Engineer: The target is a plasmid stabilization system protein from Nitrosomonadales: MPVRFASSAEADLLDLWLVIAEDNLTAADTVLDSIYGTAMLIGTQPEMGRARPELAEGLRSFPTKTPYNIFYLPDSDGVIVIRVLRHARDIDAEFF

The starting binder is a nanobody: EVQLVESGGGLVQTGDSLRLSCAASGSSFDIGSAAWFRQAPGKQRELVARVLSDGSTSYADFAKVRFTISRDTAKQTVYLQMSSLRPEDTAVYYCAVLISIRGYWGQGTQVTVSS

A model of the two together, with the target as the first chain:
């Protein structure tokens, strides 16, 4: 199933990549690759993420092997990633 | 493979303007979001400006008034228009882009502002 990235997720990905790249460009690329691989996995099994109705209707989250979690919604023919946020961050519905 | 080429740097005087360009080549993809950042000798790299695929922008505090980031999707090029340049703007300027969530980093272009 197609996996798309909303502008909000795109901003999250650029921001996290830039922060990591300040210290280690190879690590920054590795983190993006890990997040992308996890997003592709979500596309094959969209229901695998934890439902987060307290944040937004239909929203699911799934942890990556990095410090970041993926937040996504169903899309017409797949899933759309809405945010990619650090797992320790305080999260509320305003992020969605 | 995608390659980024920055250009437009050089030696200028305080108060001058420069426009930096970052062109993506070898790609049938559209540039998604993009950013410029800079690194002066002995300092950490710092974000200058970014633009997202929807056109929204944000800037570092030192850049908010004097610099403008823009993108020309037809040319697959990202620009940084710099005005009222100061000696503290002396740095190597790097562009970074996301294309389908992969990050690409340019080689940098030197900007030197003399007093």
């Amino acid at each position: 199933m197609p996996v798309r990235f909303a502008s909000s997720a795109e901003a999250d990905l650029l921001d996290l990549w830039l922060v990591i790249a300040e210290d280690n460009l190879t690590a920054a690329d590795t983190v993006l690759d890990s997040i992308y691989g996890t997003a592709m996995l979500i596309g094959t099994q969209p229901e695998m993420g934890r439902a987060r109705p307290e944040l937004a209707e239909g929203l699911r989250s799934f942890p990556t092997k990095t410090p970041y979690n993926i937040f996504y919604l169903p899309d017409s023919d797949g899933v759309i990633v809405i945010r990619v946020l650090r797992h320790a961050r305080d999260i509320d519905a305003e992020f969605f | 493979e995608v390659q980024l080429v920055e250009s437009g740097g050089g030696l200028v005087q305080t108060g001058d303007s420069l426009r930096l360009s970052c062109a993506a080549s070898g790609s049938s993809f559209d540039i998604g979001s993009a950013a410029w950042f800079r690194q002066a000798p002995g300092k950490q790299r710092e974000l200058v400006a970014r633009v997202l695929s929807d056109g929204s922008t944000s800037y570092a505090d030192f850049a908010k008034v004097r610099f403008t980031i823009s993108r020309d999707t037809a040319k697959q090029t990202v620009y940084l228009q710099m005005s009222s340049l100061r000696p503290e703007d002396t740095a190597v300027y790097y562009c970074a882009v996301l294309i389908s969530i992969r990050g690409y980093w340019g080689q940098g272009t030197q900007v030197t502002v003399s007093s």

How does it sit?

Analyst: It lies against the target's helices. With each chain numbered sequentially, binder Leu98, Phe37 and Trp105 cover a hydrophobic patch formed by target Leu13, Leu14, Trp17 and Leu18. Binder arginines meet acidic residues around it. All structures and changes in binding here are predictions, not measurements.

Engineer: What about methionine in place of Arg50 and arginine in place of Ser53, in the binder's CDR2?

Analyst: That variant is a poorer predicted binder, with no reliable pose. Arg50 normally forms a salt bridge with target Asp15, and Ser53 hydrogen-bonds to target Glu10. Disrupting either could be responsible.

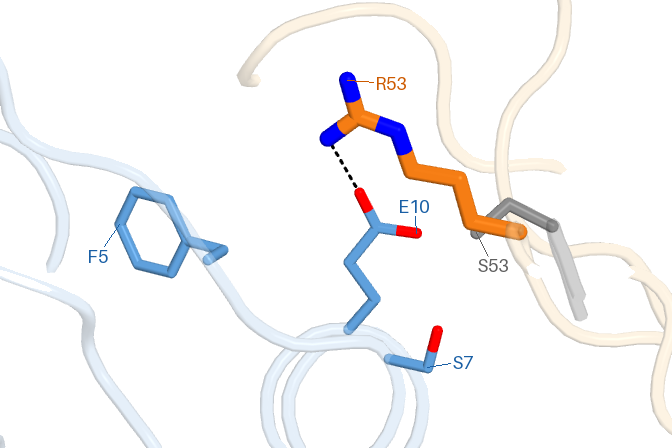
Arginine in place of Ser53 near target Phe5, Ser7 and Glu10, with the old side chain gray, the new orange and target residues blue. These views use one predicted model apiece and draw its polar contacts as dashes; the text counts only contacts that most of the models share.

Engineer: And tryptophan in place of Ala96, in CDR3?

Analyst: It is predicted to be damaging. Alanine rests against target Trp17, probably leaving too little room for a double ring, and the variant's placement is uncertain.

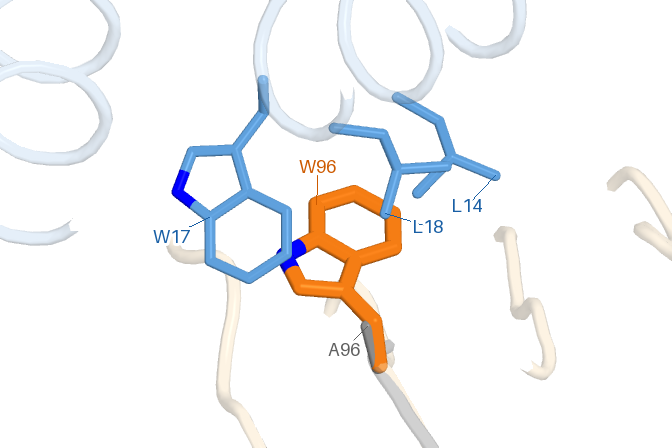
Tryptophan in place of Ala96, overlaid on the earlier pose, near target Leu14, Trp17 and Leu18.

Engineer: In CDR1, how does phenylalanine in place of Ser33 fare?

Analyst: It underperforms in silico. The small serine lies against target Glu10, where a bulky nonpolar ring may fit badly. No clear binding mode emerges.

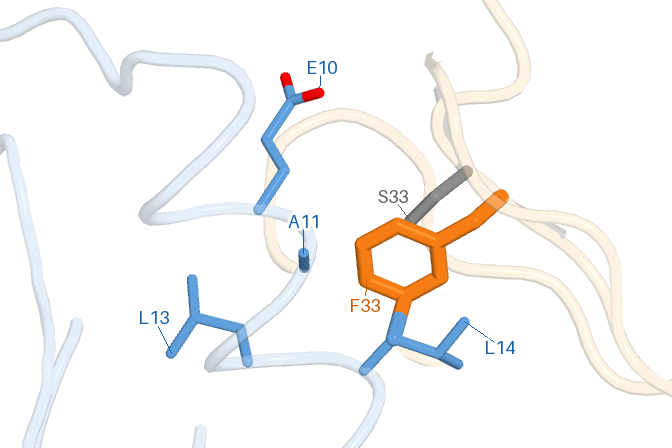
Phenylalanine in place of Ser33, near target Glu10, Ala11, Leu13 and Leu14.

Engineer: And histidine in place of Ser33?

Analyst: It is also inferior by the score, again without a dependable pose. Since polar and nonpolar rings both lose, size seems the likelier problem beside target Glu10.

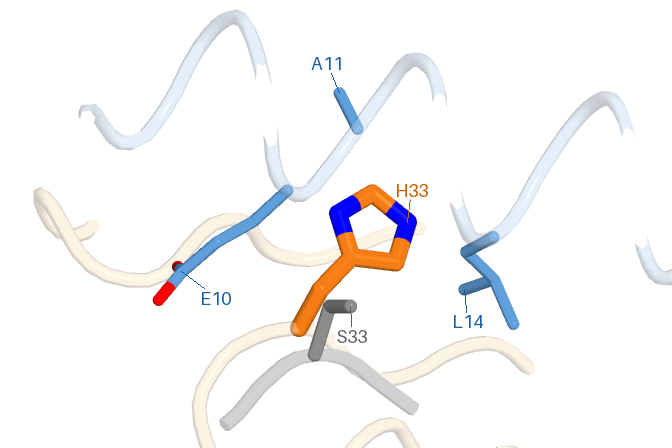
Histidine in place of Ser33, near target Glu10, Ala11 and Leu14.

Engineer: What does arginine in place of Gly103 do in CDR3?

Analyst: It is predicted to be tolerated, without advantage, so glycine stays. Arginine presses against target Trp17, Asp29 and Leu32, which glycine only grazes, and forms salt bridges with Asp29 and Asp33. However, the binder shifts, its Arg102 loses the bridge to Asp33, and its Ser53 loses a backbone hydrogen bond to target Glu10. Gains and losses may cancel.

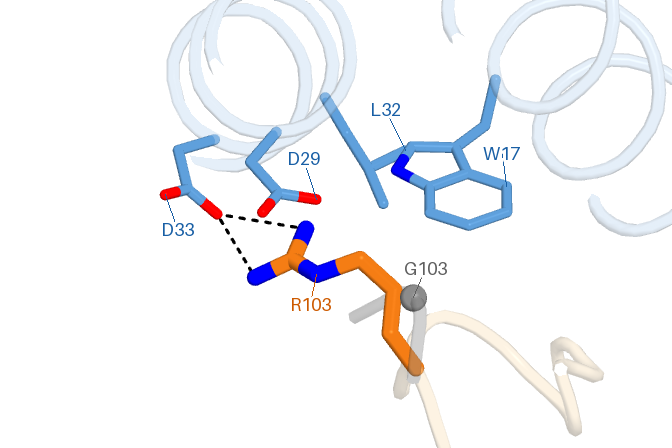
Arginine in place of Gly103, near target Trp17, Asp29, Leu32 and Asp33.

Engineer: What about tyrosine in place of Leu98, in the same loop?

Analyst: The variant is expected to be a weaker binder, and its position is unresolved. Leucine nestles against target Leu13 and Leu14, a greasy spot that may not accept a larger ring bearing a hydroxyl.

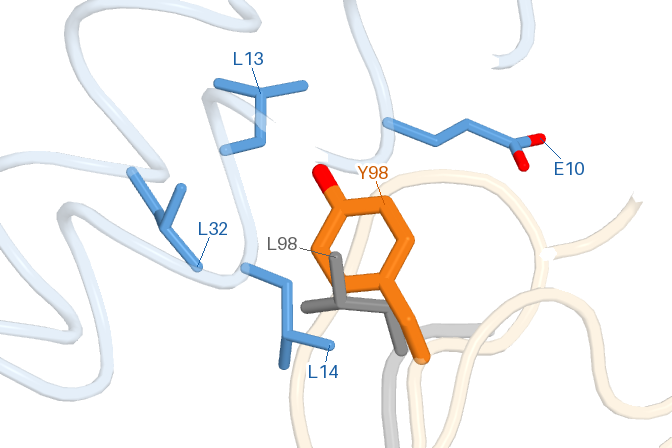
Tyrosine in place of Leu98, near target Glu10, Leu13, Leu14 and Leu32.

Engineer: And serine in place of Asp54, in CDR2?

Analyst: That underperforms in silico and gives no trustworthy pose. The aspartate touches target Ser7, but that contact alone doesn't explain the loss.

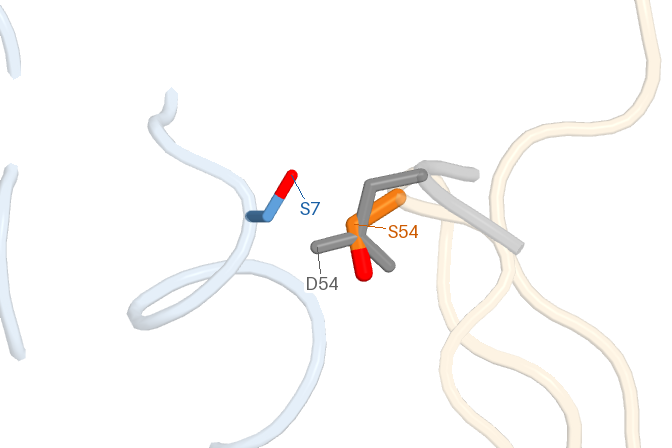
Serine in place of Asp54, overlaid on the earlier pose, near target Ser7.

Engineer: How about methionine in place of Leu52, nearby?

Analyst: This is a better predicted binder and becomes the baseline. Leucine contacts only target Ala11, whereas methionine also reaches Ser7 and Glu10, plausibly because its longer, flexible chain follows the helix. Binder Ala35, Ala96 and Leu98 also gain contacts with target Leu14, Leu18 and Trp17, respectively.

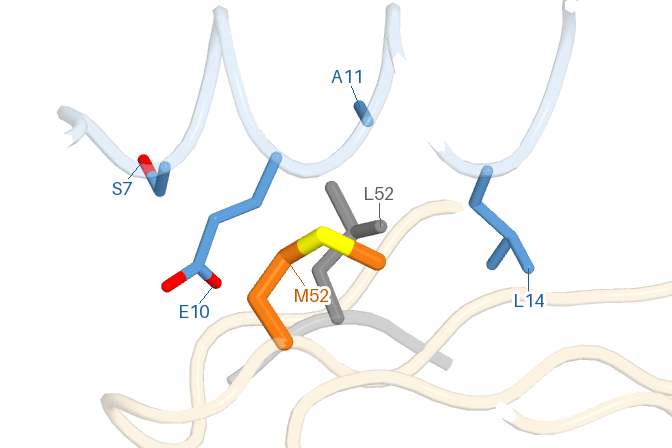
Methionine in place of Leu52, near target Ser7, Glu10, Ala11 and Leu14.

Engineer: What happens with threonine in place of Arg102, in CDR3?

Analyst: It is expected to be a much weaker binder, with no convincing placement. Arginine lies against target Asp29 and pairs with Asp33. Short, neutral threonine probably lacks both the reach and the charge for this acidic patch.

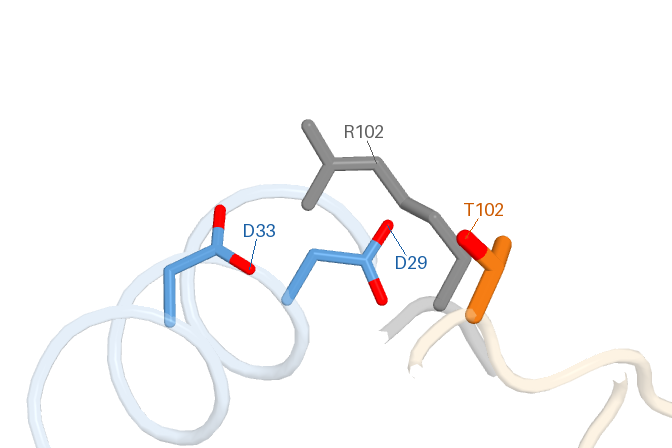
Threonine in place of Arg102, near target Asp29 and Asp33.

Engineer: And glycine in place of Ile101 together with aspartate in place of Arg102?

Analyst: The pair is predicted to be damaging. Glycine gives up most of isoleucine's contact with target Tyr36, while aspartate brings a like charge near target Asp33. Binder Leu98 also loses target Trp17, and binder Gly103 its backbone hydrogen bond to target Asp29. The two substitutions' effects can't be separated.

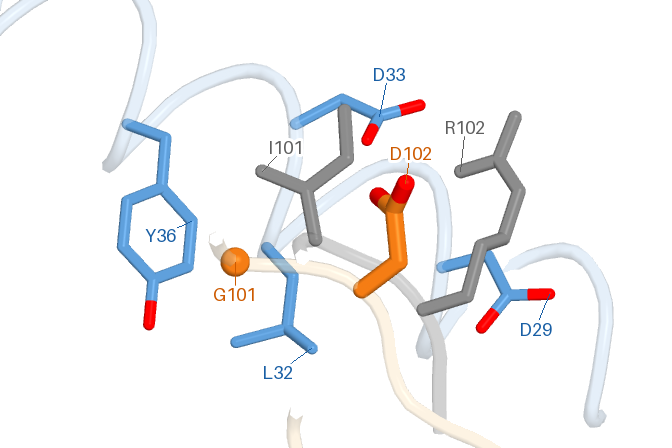
Glycine in place of Ile101 and aspartate in place of Arg102, near target Asp29, Leu32, Asp33 and Tyr36.

Engineer: What about methionine in place of Tyr104, at the end of CDR3?

Analyst: It is inferior by the score. Either residue only brushes target Trp17, so the cost may be indirect: binder Arg102 stops resting against target Asp29.

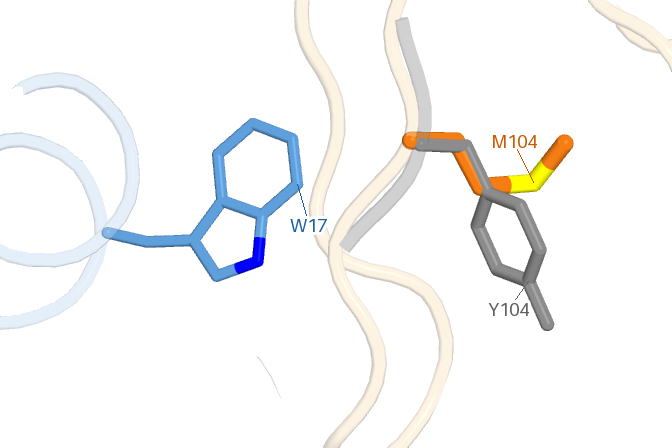
Methionine in place of Tyr104, near target Trp17.

Engineer: And arginine in place of Ile101?

Analyst: It outperforms the baseline in silico and is carried forward. Both side chains lie against target Tyr36, and binder Gly103 loses its hydrogen bond to target Asp29, so the contacts don't explain the gain. Extra positive charge near the acidic patch may help.

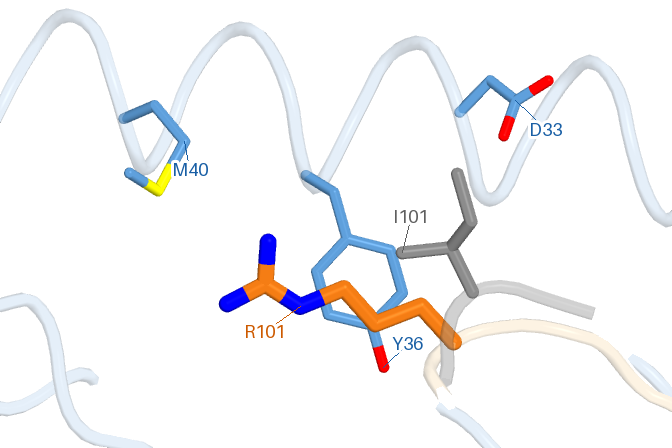
Arginine in place of Ile101, near target Asp33, Tyr36 and Met40.

Engineer: How does glycine in place of Arg101 compare?

Analyst: It gives a poorer predicted binder. Glycine merely skims target Leu32, Asp33 and Tyr36, suggesting that a side chain is needed to cover the tyrosine ring.

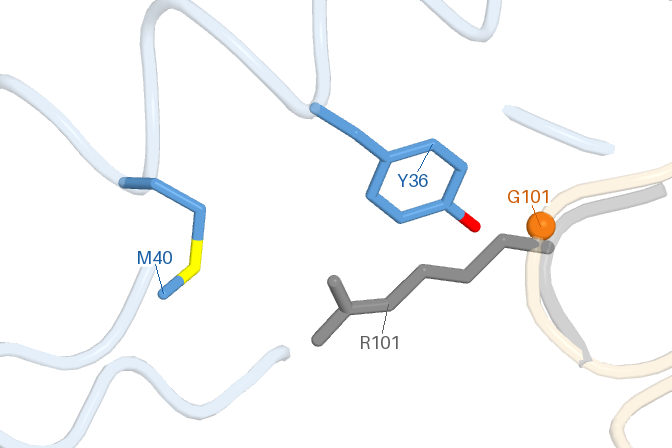
Glycine in place of Arg101, near target Tyr36 and Met40.

Engineer: What about aspartate in place of Phe29 in CDR1, with glycine in place of Ser100 in CDR3?

Analyst: Together they are predicted to be advantageous, and both join the baseline. Binder position 29 makes no lasting contact either way, and Gly100 only edges up to target Tyr36. Elsewhere, binder Arg50 and Leu98 gain packing against target Leu14 and Leu32, respectively, and Arg101 takes over from Arg102 in the salt bridge to target Asp33. Glycine may let the loop settle differently, but neither substitution can be credited alone.

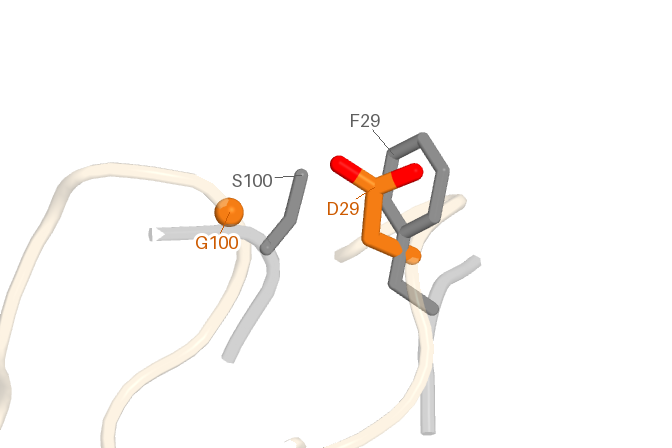
Aspartate in place of Phe29 and glycine in place of Ser100, with no target residue close enough to draw.

Engineer: On this baseline, what does glycine in place of Arg101 do?

Analyst: The variant is expected to be a weaker binder. It loses the bridge to target Asp33 and most contact with Tyr36, while binder Leu98 parts from target Leu32. Arginine apparently supplies both charge pairing and packing here.

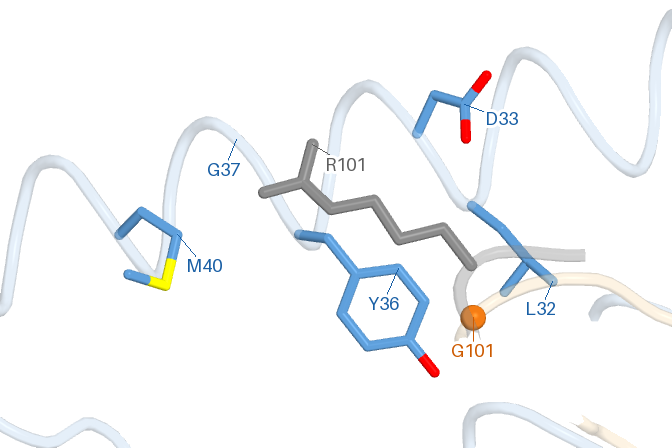
Glycine in place of Arg101, near target Leu32, Asp33 and Tyr36.

Engineer: And serine in place of Gly103?

Analyst: It is far inferior by the score, and the pose becomes uncertain. In this baseline, glycine makes a backbone hydrogen bond to target Asp29, and serine might disturb that geometry. Size alone is an unlikely explanation, since arginine is tolerated here in the starting design, perhaps through its compensating salt bridges.

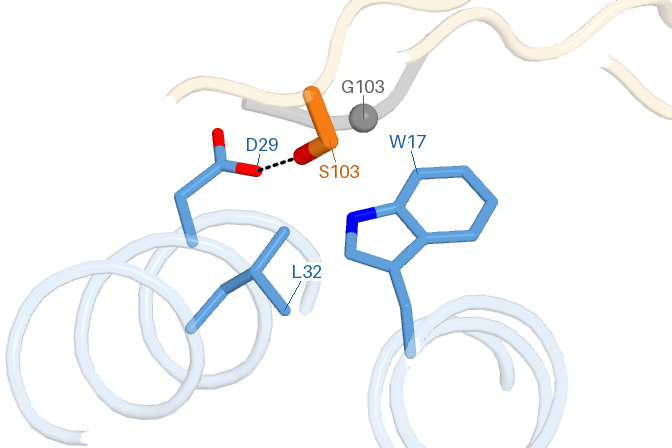
Serine in place of Gly103, near target Trp17, Asp29 and Leu32.

Engineer: What about threonine in place of Ser28, in CDR1?

Analyst: Predicted binding is essentially unchanged, and serine stays. Neither residue consistently reaches the target.

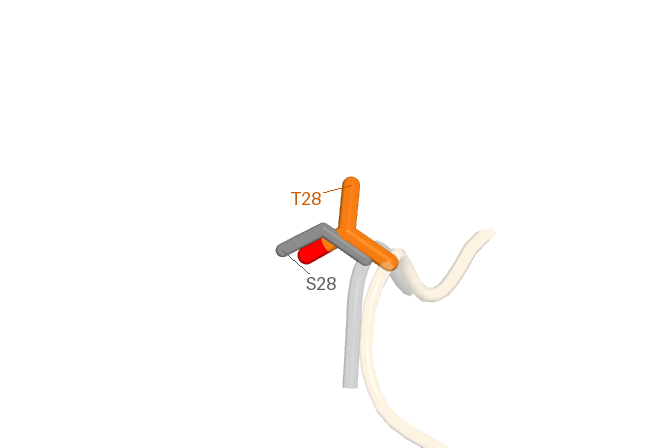
Threonine in place of Ser28, with no target residue close enough to draw.

Engineer: Which design comes out best overall?

Analyst: The one carrying Asp29, Met52, Gly100 and Arg101. It is a far better predicted binder than the start, with a confidently modelled interface.

Its sequence is: EVQLVESGGGLVQTGDSLRLSCAASGSSDDIGSAAWFRQAPGKQRELVARVMSDGSTSYADFAKVRFTISRDTAKQTVYLQMSSLRPEDTAVYYCAVLIGRRGYWGQGTQVTVSS

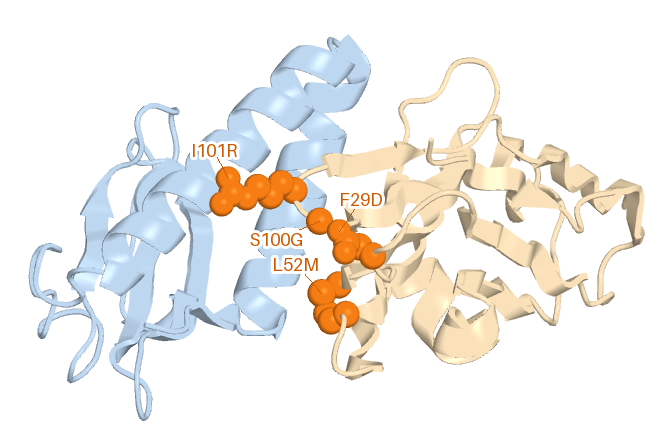
The whole final complex, with the target pale blue, the binder pale orange and side chains that differ from the start as orange spheres.

Engineer: So what does this target want from a binder?

Analyst: The predictions favor a hydrophobic center, with binder Ala35, Phe37, Leu98 and Trp105 covering the target's leucines and Trp17. In CDR2, they favor flexible Met52 along the helix, Ser53 hydrogen-bonding to target Glu10, and Arg50 pairing with target Asp15. In CDR3, they favor long, positive side chains at 101 and 102, facing target Asp33, Tyr36 and Asp29, with Gly103 supplying a backbone hydrogen bond.

They argue against rings at binder positions 33, 96 and 98, glycine at 101, short or acidic residues at 102, serine at 54 or 103, and methionine at 104. Added contacts seem to help most when the rest of the interface stays in place.